# A nanobody interface with a Burkholderiales DUF3047 protein

The starting design was a nanobody modelled against a helical stretch and neighbouring loops of a DUF3047 domain-containing protein from Burkholderiales. All structures and binding outcomes described here were computed, not measured.

Target sequence: MLLAAGIPCGIARAASPGTAAEPVAWVGRFAQDHDAWREVRLEPDLTPNEFQYREWDGVQALEVRSASSMSLMARPLDVDLKATPVLCWRWRVAASIAEADMRQRQGDDYAARVYVSFELPDATMSFGLKARLALARAVWGPDLPDAAVNYVWDNRNPPGTEQANAYTDRAMMVVLRTGDAEAGQWVWERRNVNTDVSRLFVPGARAVQLAVTADTDNTGTSAHAGFADFHFVQEGSPCRAPS

Starting nanobody: QVQLVESGGGLVQAGGSLRLSCAASGNILKYDVMGWYRQTPGSQRELVATILVIRGGDAGNTNYVDSVKGRFTISGDNAKNTVYLQMSSLKPEDTAVYYCNLGPVLGDDVDEYDYWGQGTQVTVSS

The predicted pose of the binder on its target:
Amino acid sequence: MLLAAGIPCGIARAASPGTAAEPVAWVGRFAQDHDAWREVRLEPDLTPNEFQYREWDGVQALEVRSASSMSLMARPLDVDLKATPVLCWRWRVAASIAEADMRQRQGDDYAARVYVSFELPDATMSFGLKARLALARAVWGPDLPDAAVNYVWDNRNPPGTEQANAYTDRAMMVVLRTGDAEAGQWVWERRNVNTDVSRLFVPGARAVQLAVTADTDNTGTSAHAGFADFHFVQEGSPCRAPS
Amino acid sequence: QVQLVESGGGLVQAGGSLRLSCAASGNILKYDVMGWYRQTPGSQRELVATILVIRGGDAGNTNYVDSVKGRFTISGDNAKNTVYLQMSSLKPEDTAVYYCNLGPVLGDDVDEYDYWGQGTQVTVSS
């Protein structure tokens, strides 16, 4: 006699009992916990940006005003990219920088810029690169990262454009937004930073720092940008709006 | 737009000394690394020594591959944009073409941002 094999699907779901909540690592909620974020000035001679925490069109944000100036707001990261490789955030710009040109040092400015900095596996770096990093750390300190991926709001290059920064191959630029069509409003971004760093540098990198800026020190112009809601999610998970 | 001019190579007996020079000209950044690499036929170019060069300041920190520590000294003259490699206690295994290098301190030494000299032969006979 055959046993009836079907388990009735009576309830909608038994649901996923025992399904754990999806992990989320919040790293930039600007209504709270500002203590992790610090301003970083890369050169003492550069005029720093003006940063302010504020509510902006219903969003708790970090506002930056740049006027012939450059400085970063940065925080350390201790995120497991195997578990939550996808960085989510919102940003906005008042306008792109018409004078900018990412191919030229004198045009190396961006209306908004997000840095994810990495420690690379030691075995993937040549002795020559390690020697240079040691020398660079004599100038900028022992916490200087090995590499960075920069997500940018550019003036002219199409989204998806990737190239080395005009000053250094230790920073790879990734264009996410271009021009003014989406300016003046909050725009969500979602990037698998583990996939990006693996392609642009090497697999197995560890994310060690998140930083944001608007950059006008090369063109001598101005920019006005906002950043909000930085968090890491699993591959396949959507970005989460704060509630 | 940077040129590197090497000199000082040649033939020397084991235990002898040579001094290599490299003069840089052109548009040099505020923070650069200069150094020496060497290559034997059939091998990849290997780093020998590097020095941090700060425009308007003194020559800075150095690094050496282990096989030359205590025998080779890299030094710089920032007023002349020149670096030197003093090689002492030379061994036959130091025989190679020596290349001068200049690149950004924030950069990989295999990238297009670097400048290279044409190389100078060092031959150490037994």
């Amino acid at each position: 006699m055959l046993l009836a094999a079907g388990i009735p699907c009576g309830i909608a779901r038994a649901a996923s009992p025992g399904t754990a909540a999806e992990p989320v690592a919040w790293v930039g909620r600007f209504a709270q916990d500002h203590d992790a974020w610090r301003e970083v000035r890369l050169e003492p001679d550069l005029t720093p940006n003006e940063f302010q925490y504020r509510e902006w069109d219903g969003v708790q944000a970090l506002e930056v005003r740049s006027a012939s100036s450059m400085s970063l707001m940065a925080r350390p990261l201790d995120v497991d990219l195997k578990a939550t490789p996808v960085l989510c955030w919102r940003w906005r710009v008042a306008a792109s920088i018409a004078e900018a040109d990412m191919r030229q040092r004198q045009g190396d400015d961006y209306a908004a810029r997000v840095y994810v900095s990495f420690e690379l596996p030691d075995a993937t770096m040549s002795f020559g690169l390690k020697a240079r990093l040691a020398l660079a750390r004599a100038v900028w300190g022992p916490d200087l990262p090995d590499a960075a991926v920069n997500y940018v709001w550019d003036n002219r290059n199409p989204p998806g454009t990737e190239q080395a920064n005009a000053y250094t191959d230790r920073a790879m630029m990734v264009v996410l937004r271009t021009g003014d069509a989406e300016a003046g409003q909050w725009v969500w971004e979602r990037r698998n930073v583990n996939t990006d760093v693996s392609r642009l540098f090497v697999p197995g990198a560890r994310a060690v720092q998140l930083a944001v800026t608007a950059d006008t020190d090369n063109t001598g112009t101005s920019a006005h940008a906002g950043f909000a809601d930085f968090h890491f999610v699993q591959e396949g998970s959507p970005c989460r709006a704060p509630s | 737009q940077v040129q590197l001019v090497e000199s000082g190579g040649g033939l020397v007996q084991a235990g002898g000394s040579l001094r290599l020079s490299c003069a840089a000209s052109g548009n040099i950044l505020k923070y650069d690394v200069m150094g020496w690499y060497r290559q034997t036929p059939g091998s990849q170019r290997e780093l020998v020594a590097t020095i941090l060069v700060i425009r308007g300041g003194d020559a800075g920190n150095t690094n050496y591959v282990d096989s030359v520590k205590g025998r080779f000294t890299i030094s710089g003259d920032n007023a002349k944009n020149t670096v030197y490699l003093q090689m002492s206690s030379l061994k036959p295994e130091d025989t190679a073409v020596y290349y001068c290098n200049l690149g950004p301190v924030l950069g990989d030494d295999v990238d297009e941002y670097d400048y290279w000299g044409q190389g100078t032969q060092v031959t150490v006979s037994s």

Numbering runs sequentially along each chain and follows no antibody scheme. The binder's Tyr31, Leu52, Val105 and Leu106 covered a hydrophobic helical patch formed by target Leu135, Ala136, Val139 and Trp140. Target Arg132 made hydrogen bonds and a salt bridge with CDR3, which also ran along target residues 165 to 169. In CDR1, Lys30 paired with target Glu43.

## CDR2 and the flanks of CDR3

The first variant swapped binder leucine 52 to isoleucine and tyrosine 113 to phenylalanine, and was predicted to bind far worse than the start. Leu52 had rested against target Leu135 and Val139, while Tyr113 had hydrogen-bonded to the backbone of target Asn165. Phenylalanine lacks tyrosine's hydroxyl, but the variant could not be placed reliably, and neither swap could be singled out.

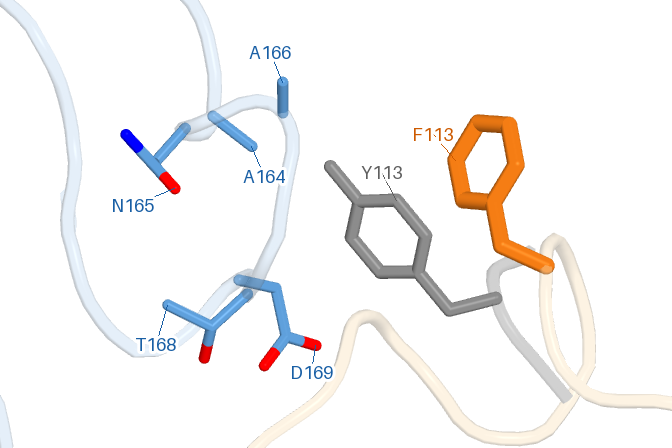
Tyrosine 113 to phenylalanine is overlaid on the earlier pose near target Asn165, Thr168 and Asp169, with the old side chain gray, the new one orange and the target blue. Only one of the repeated predictions is pictured each time, with dashes for its possible hydrogen bonds; some don't hold up in repeat predictions, and the text doesn't count them.

With leucine 52 to phenylalanine alone, the modelled interface deteriorated sharply. No dependable binding orientation emerged, suggesting that the ring did not fit the space leucine had occupied beside the target helix.

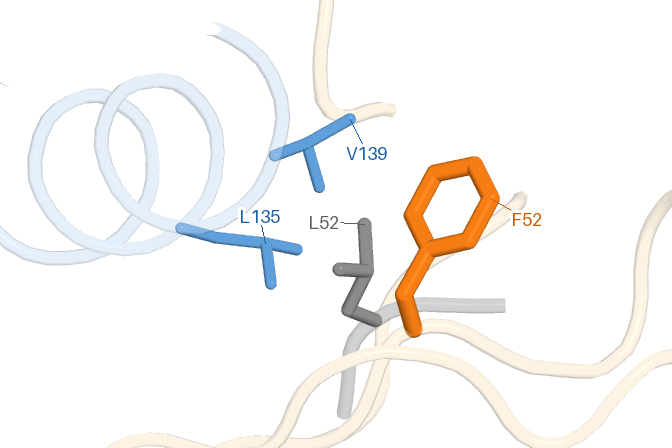
Leucine 52 to phenylalanine is shown with target Leu135 and Val139.

Glycine 57 to serine gave a better predicted binder, which became the running best. Neither residue touched the target consistently, so the contacts did not explain the gain.

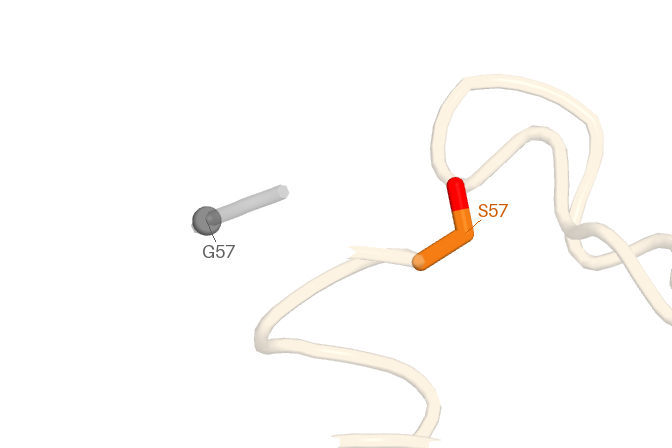
Glycine 57 to serine is shown with the old binder overlaid on the new pose and no target residue within drawing range.

A variant combining leucine 106 to threonine with tyrosine 113 to lysine scored far below the running best. Leu106 had lain against target Ala136 and Trp140, and Tyr113 against target Thr168 and Asp169. The new complex was too uncertain to interpret, although either polar replacement could have weakened that packing.

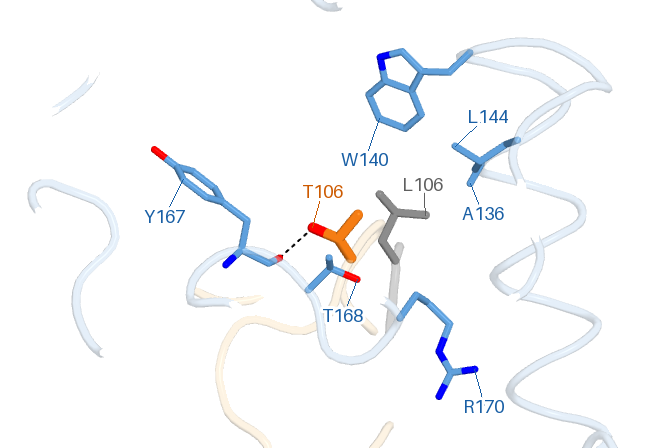
Leucine 106 to threonine is shown near target Ala136, Trp140 and Thr168.

## The middle of CDR3

The modelled interface improved with aspartate 109 to proline and aspartate 111 to serine, and both swaps were carried forward with Ser57. Whereas Asp109 had touched only target Gly128, proline also reached target Leu129 and Arg132. Ser111 merely grazed target Asp169 and removed a negative charge beside it, although binder Asp108 now lay close to that same carboxylate. Broader packing, a stiffer loop or reduced repulsion could each have contributed, as the swaps were not tested separately.

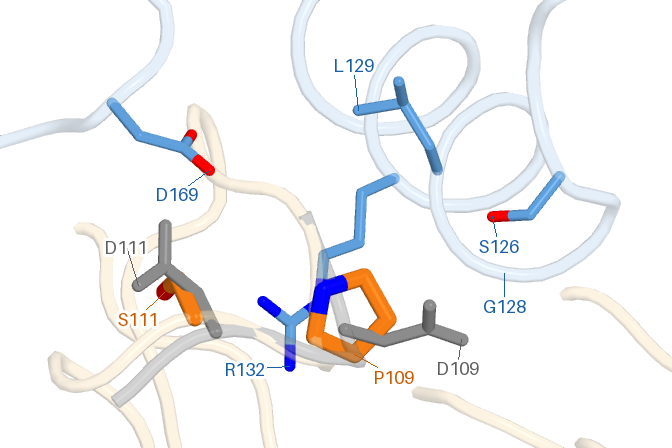
Aspartate 109 to proline and aspartate 111 to serine are shown with target Gly128, Leu129, Arg132 and Asp169.

Glycine 107 to glutamine was predicted to bind worse than this new running best. Glutamine kept the backbone hydrogen bond to target Arg132 and added packing and a hydrogen bond at target Asp169. However, binder Tyr113 lost its bond to target Asn165 and its contact with target Thr168, suggesting that the added side chain disturbed the rest of the loop.

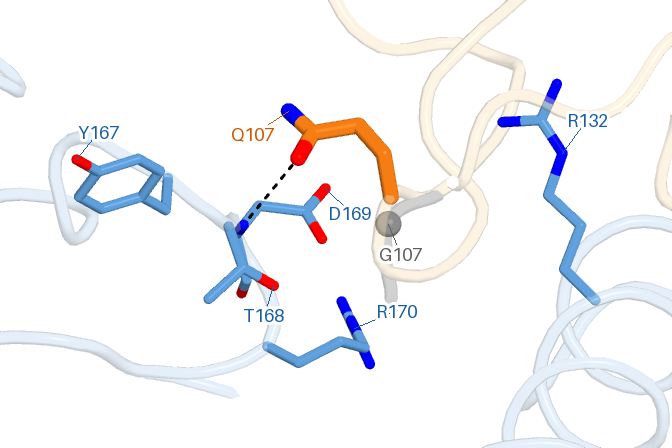
Glycine 107 to glutamine is shown with target Arg132 and Tyr167 through Arg170.

## CDR1 and CDR3 around the hydrophobic patch

Together, tyrosine 31 to phenylalanine and proline 104 to glutamine produced a much poorer predicted binder. In the running best, Tyr31 hydrogen-bonded to target Glu43 and leaned on target Val139 and Trp140, while the Pro104 backbone bonded to target Arg132. The variant had no trustworthy placement, and this pair alone could not show which swap mattered.

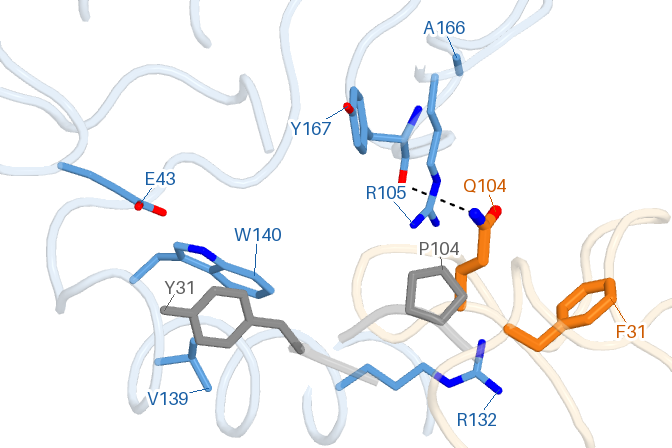
Tyrosine 31 to phenylalanine and proline 104 to glutamine are shown near target Glu43, Arg132, Val139 and Trp140.

Reverting serine 57 to glycine while swapping valine 105 to leucine left predicted binding about the same, and neither swap was kept. Position 57 still made no stable contact. Leu105 retained valine's contacts with target Leu135, Ala136 and Trp140 and added Arg132, but binder Leu106 lost touch with target Ala136. Gains and losses may have cancelled.

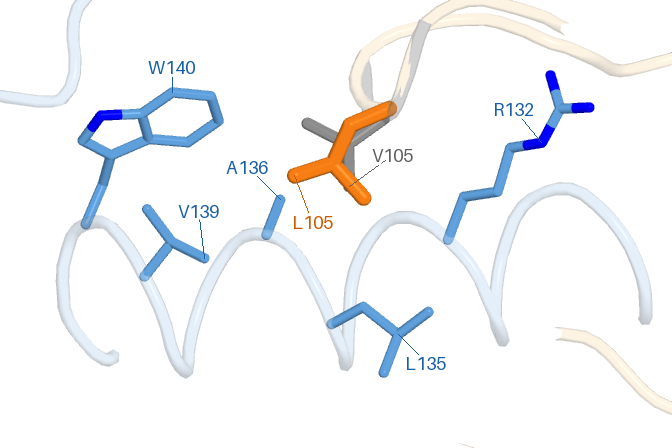
Valine 105 to leucine is shown with target Arg132, Leu135, Ala136 and Trp140.

On its own, tyrosine 31 to phenylalanine scored far below the running best. Removing just the hydroxyl left the binder without a reliable pose, which pointed to the hydrogen bond with target Glu43 as an important anchor.

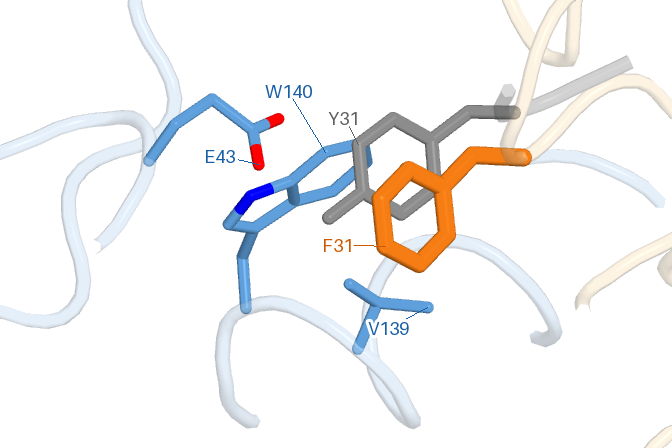
Tyrosine 31 to phenylalanine is overlaid on the earlier pose beside target Glu43, Val139 and Trp140.

Leucine 106 to alanine was expected to hurt binding greatly. The backbone hydrogen bond to target Thr168 survived, but contact with target Ala136 and Trp140 disappeared. Packing gained by binder Leu29 against target Arg105, and by binder Tyr113 against target Ala164, apparently could not replace that hydrophobic coverage.

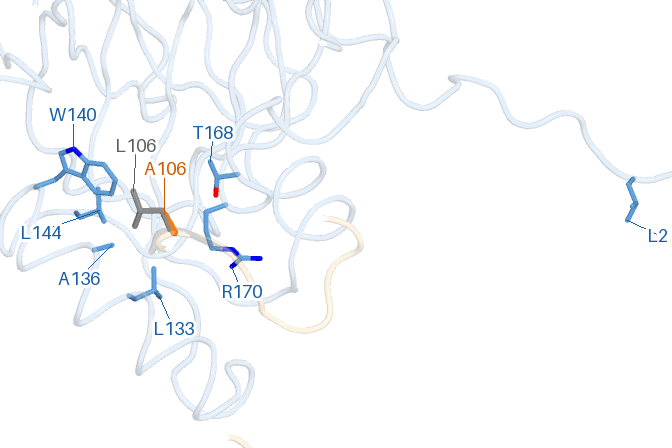
Leucine 106 to alanine is shown near target Ala136, Trp140, Leu144 and Thr168.

The variant carrying tyrosine 31 to leucine was predicted to bind far worse. Leucine made no lasting target contact, and the losses spread: binder Val105 left target Leu135, binder Leu106 left target Ala136, and framework Asn63 lost its bond to target Ala131. Taken with the phenylalanine result, this suggested that hydrophobicity could not substitute for tyrosine's reach and polar tip.

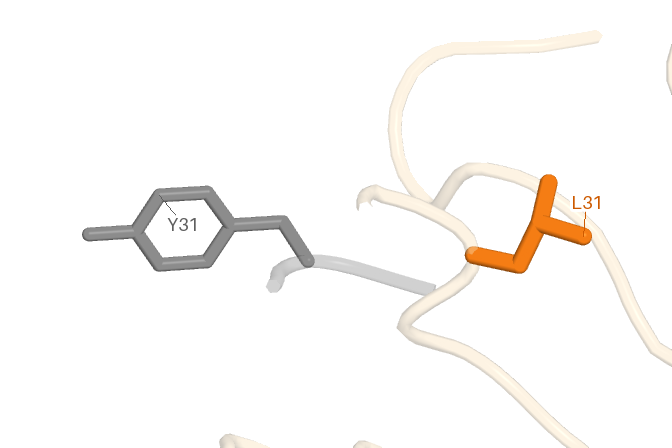
Tyrosine 31 to leucine is shown with the old binder overlaid on the new pose and no target residue near enough to draw.

## Around target Arg132 and residues 165 to 170

Swapping valine 33 to isoleucine and tyrosine 113 to isoleucine made the modelled interface deteriorate severely. Val33 had touched target Arg132, and Tyr113 had stretched along target Ala166 through Asp169 while bonding to Asn165. No credible complex was obtained. Crowding at position 33 and loss of the aromatic side chain at 113 were both plausible causes.

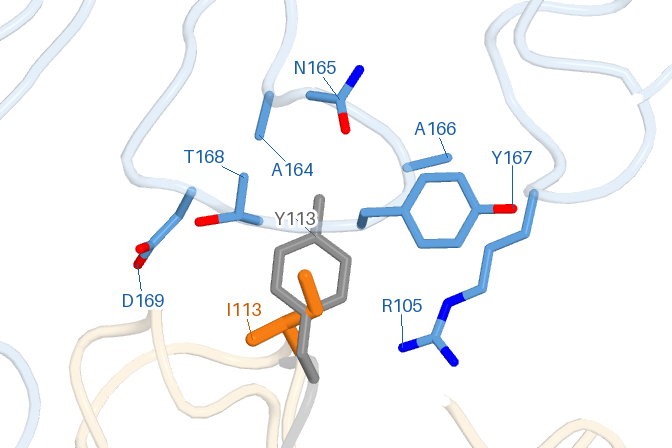
Tyrosine 113 to isoleucine is shown with target Arg105 and Ala164 through Asp169.

Proline 104 to glutamine, now tested alone, yielded a far poorer predicted binder. Glutamine preserved the backbone bond to target Arg132 and added one to the backbone of target Tyr167, while binder Lys30 gained contacts with target Arg105. Yet binder Tyr31 came away from target Val139 and Trp140, and the Asn63 bond to target Ala131 was lost. Proline's rigid ring may have helped hold the neighbouring loops in place.

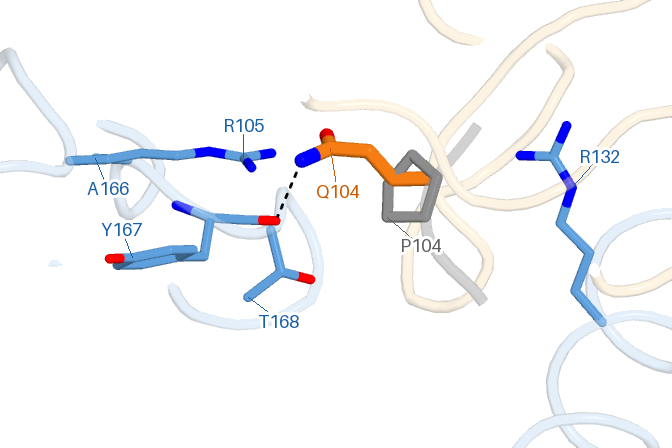
Proline 104 to glutamine is shown near target Arg105, Arg132 and Tyr167.

The pairing of lysine 30 to tyrosine with glycine 107 to alanine scored below the running best. Position 30 exchanged its salt bridge to target Glu43 for contact with target Arg105. Ala107 kept the backbone bond to target Arg132, but binder Leu106 slipped off target Ala136 and binder Asn63 lost its hydrogen bond. Either the missing charge pair or reduced backbone freedom could have been responsible.

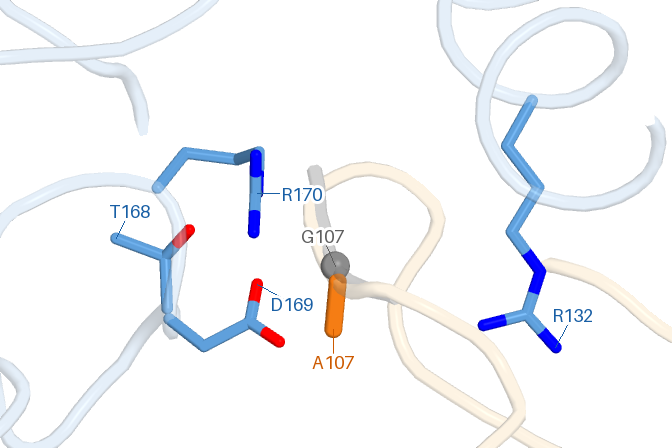
Glycine 107 to alanine is shown with target Arg132, Thr168, Asp169 and Arg170.

Leucine 29 to methionine with leucine 106 to valine scored about level with the running best and was not adopted. Either residue at position 29 only brushed target Arg105. Val106 kept its contact with target Trp140 and its backbone bond to Thr168, and touched target Arg170 in place of Ala136, while binder Asn63 again lost its bond. Reaching Trp140 may explain why valine was tolerated where alanine was not.

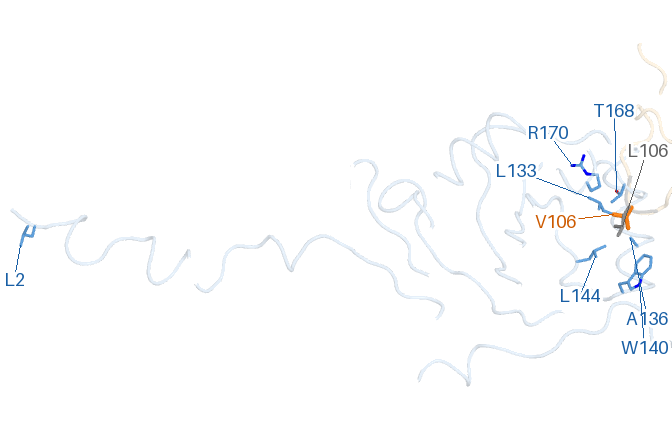
Leucine 106 to valine is shown near target Ala136, Trp140, Thr168 and Arg170.

## The whole interface

The best design overall carried glycine 57 to serine, aspartate 109 to proline and aspartate 111 to serine. It was predicted to bind far better than the start, and its interface was modelled with confidence.

Final nanobody: QVQLVESGGGLVQAGGSLRLSCAASGNILKYDVMGWYRQTPGSQRELVATILVIRGSDAGNTNYVDSVKGRFTISGDNAKNTVYLQMSSLKPEDTAVYYCNLGPVLGDPVSEYDYWGQGTQVTVSS

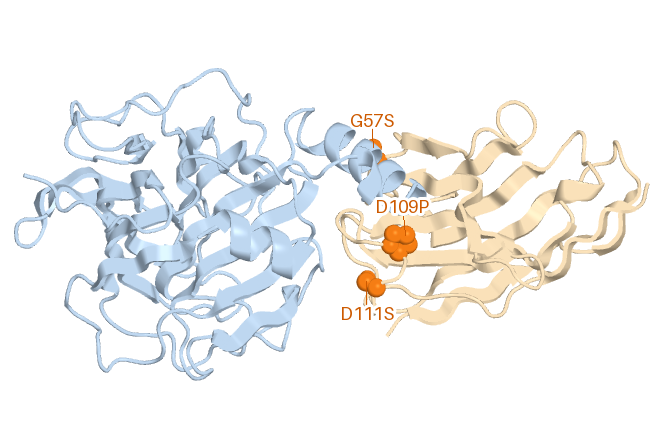
The final complex is shown with the target pale blue, the binder pale orange and the side chains that differ from the start as orange spheres.

The predictions favored a binder that covered the target's hydrophobic helical patch with aliphatic side chains: leucine at 52, and valine or leucine at 105 and 106. They favored tyrosine at 31, linking that patch to target Glu43, and a CDR3 that engaged target Arg132 through Asn101, Asp114 and the backbones of Pro104 and Gly107. Proline at 109 with a neutral serine at 111 was preferred as a pair, and serine at 57 was favored for no evident contact reason. Tyr113 appeared worth keeping along the target loop, although it was only ever changed alongside another residue.

The predictions argued against an aromatic ring at binder position 52, loss of the hydroxyl at 31, and a side chain as short as alanine at 106. They also disfavored glutamine at 104 or 107, where a new hydrogen bond came with the loss of established contacts elsewhere.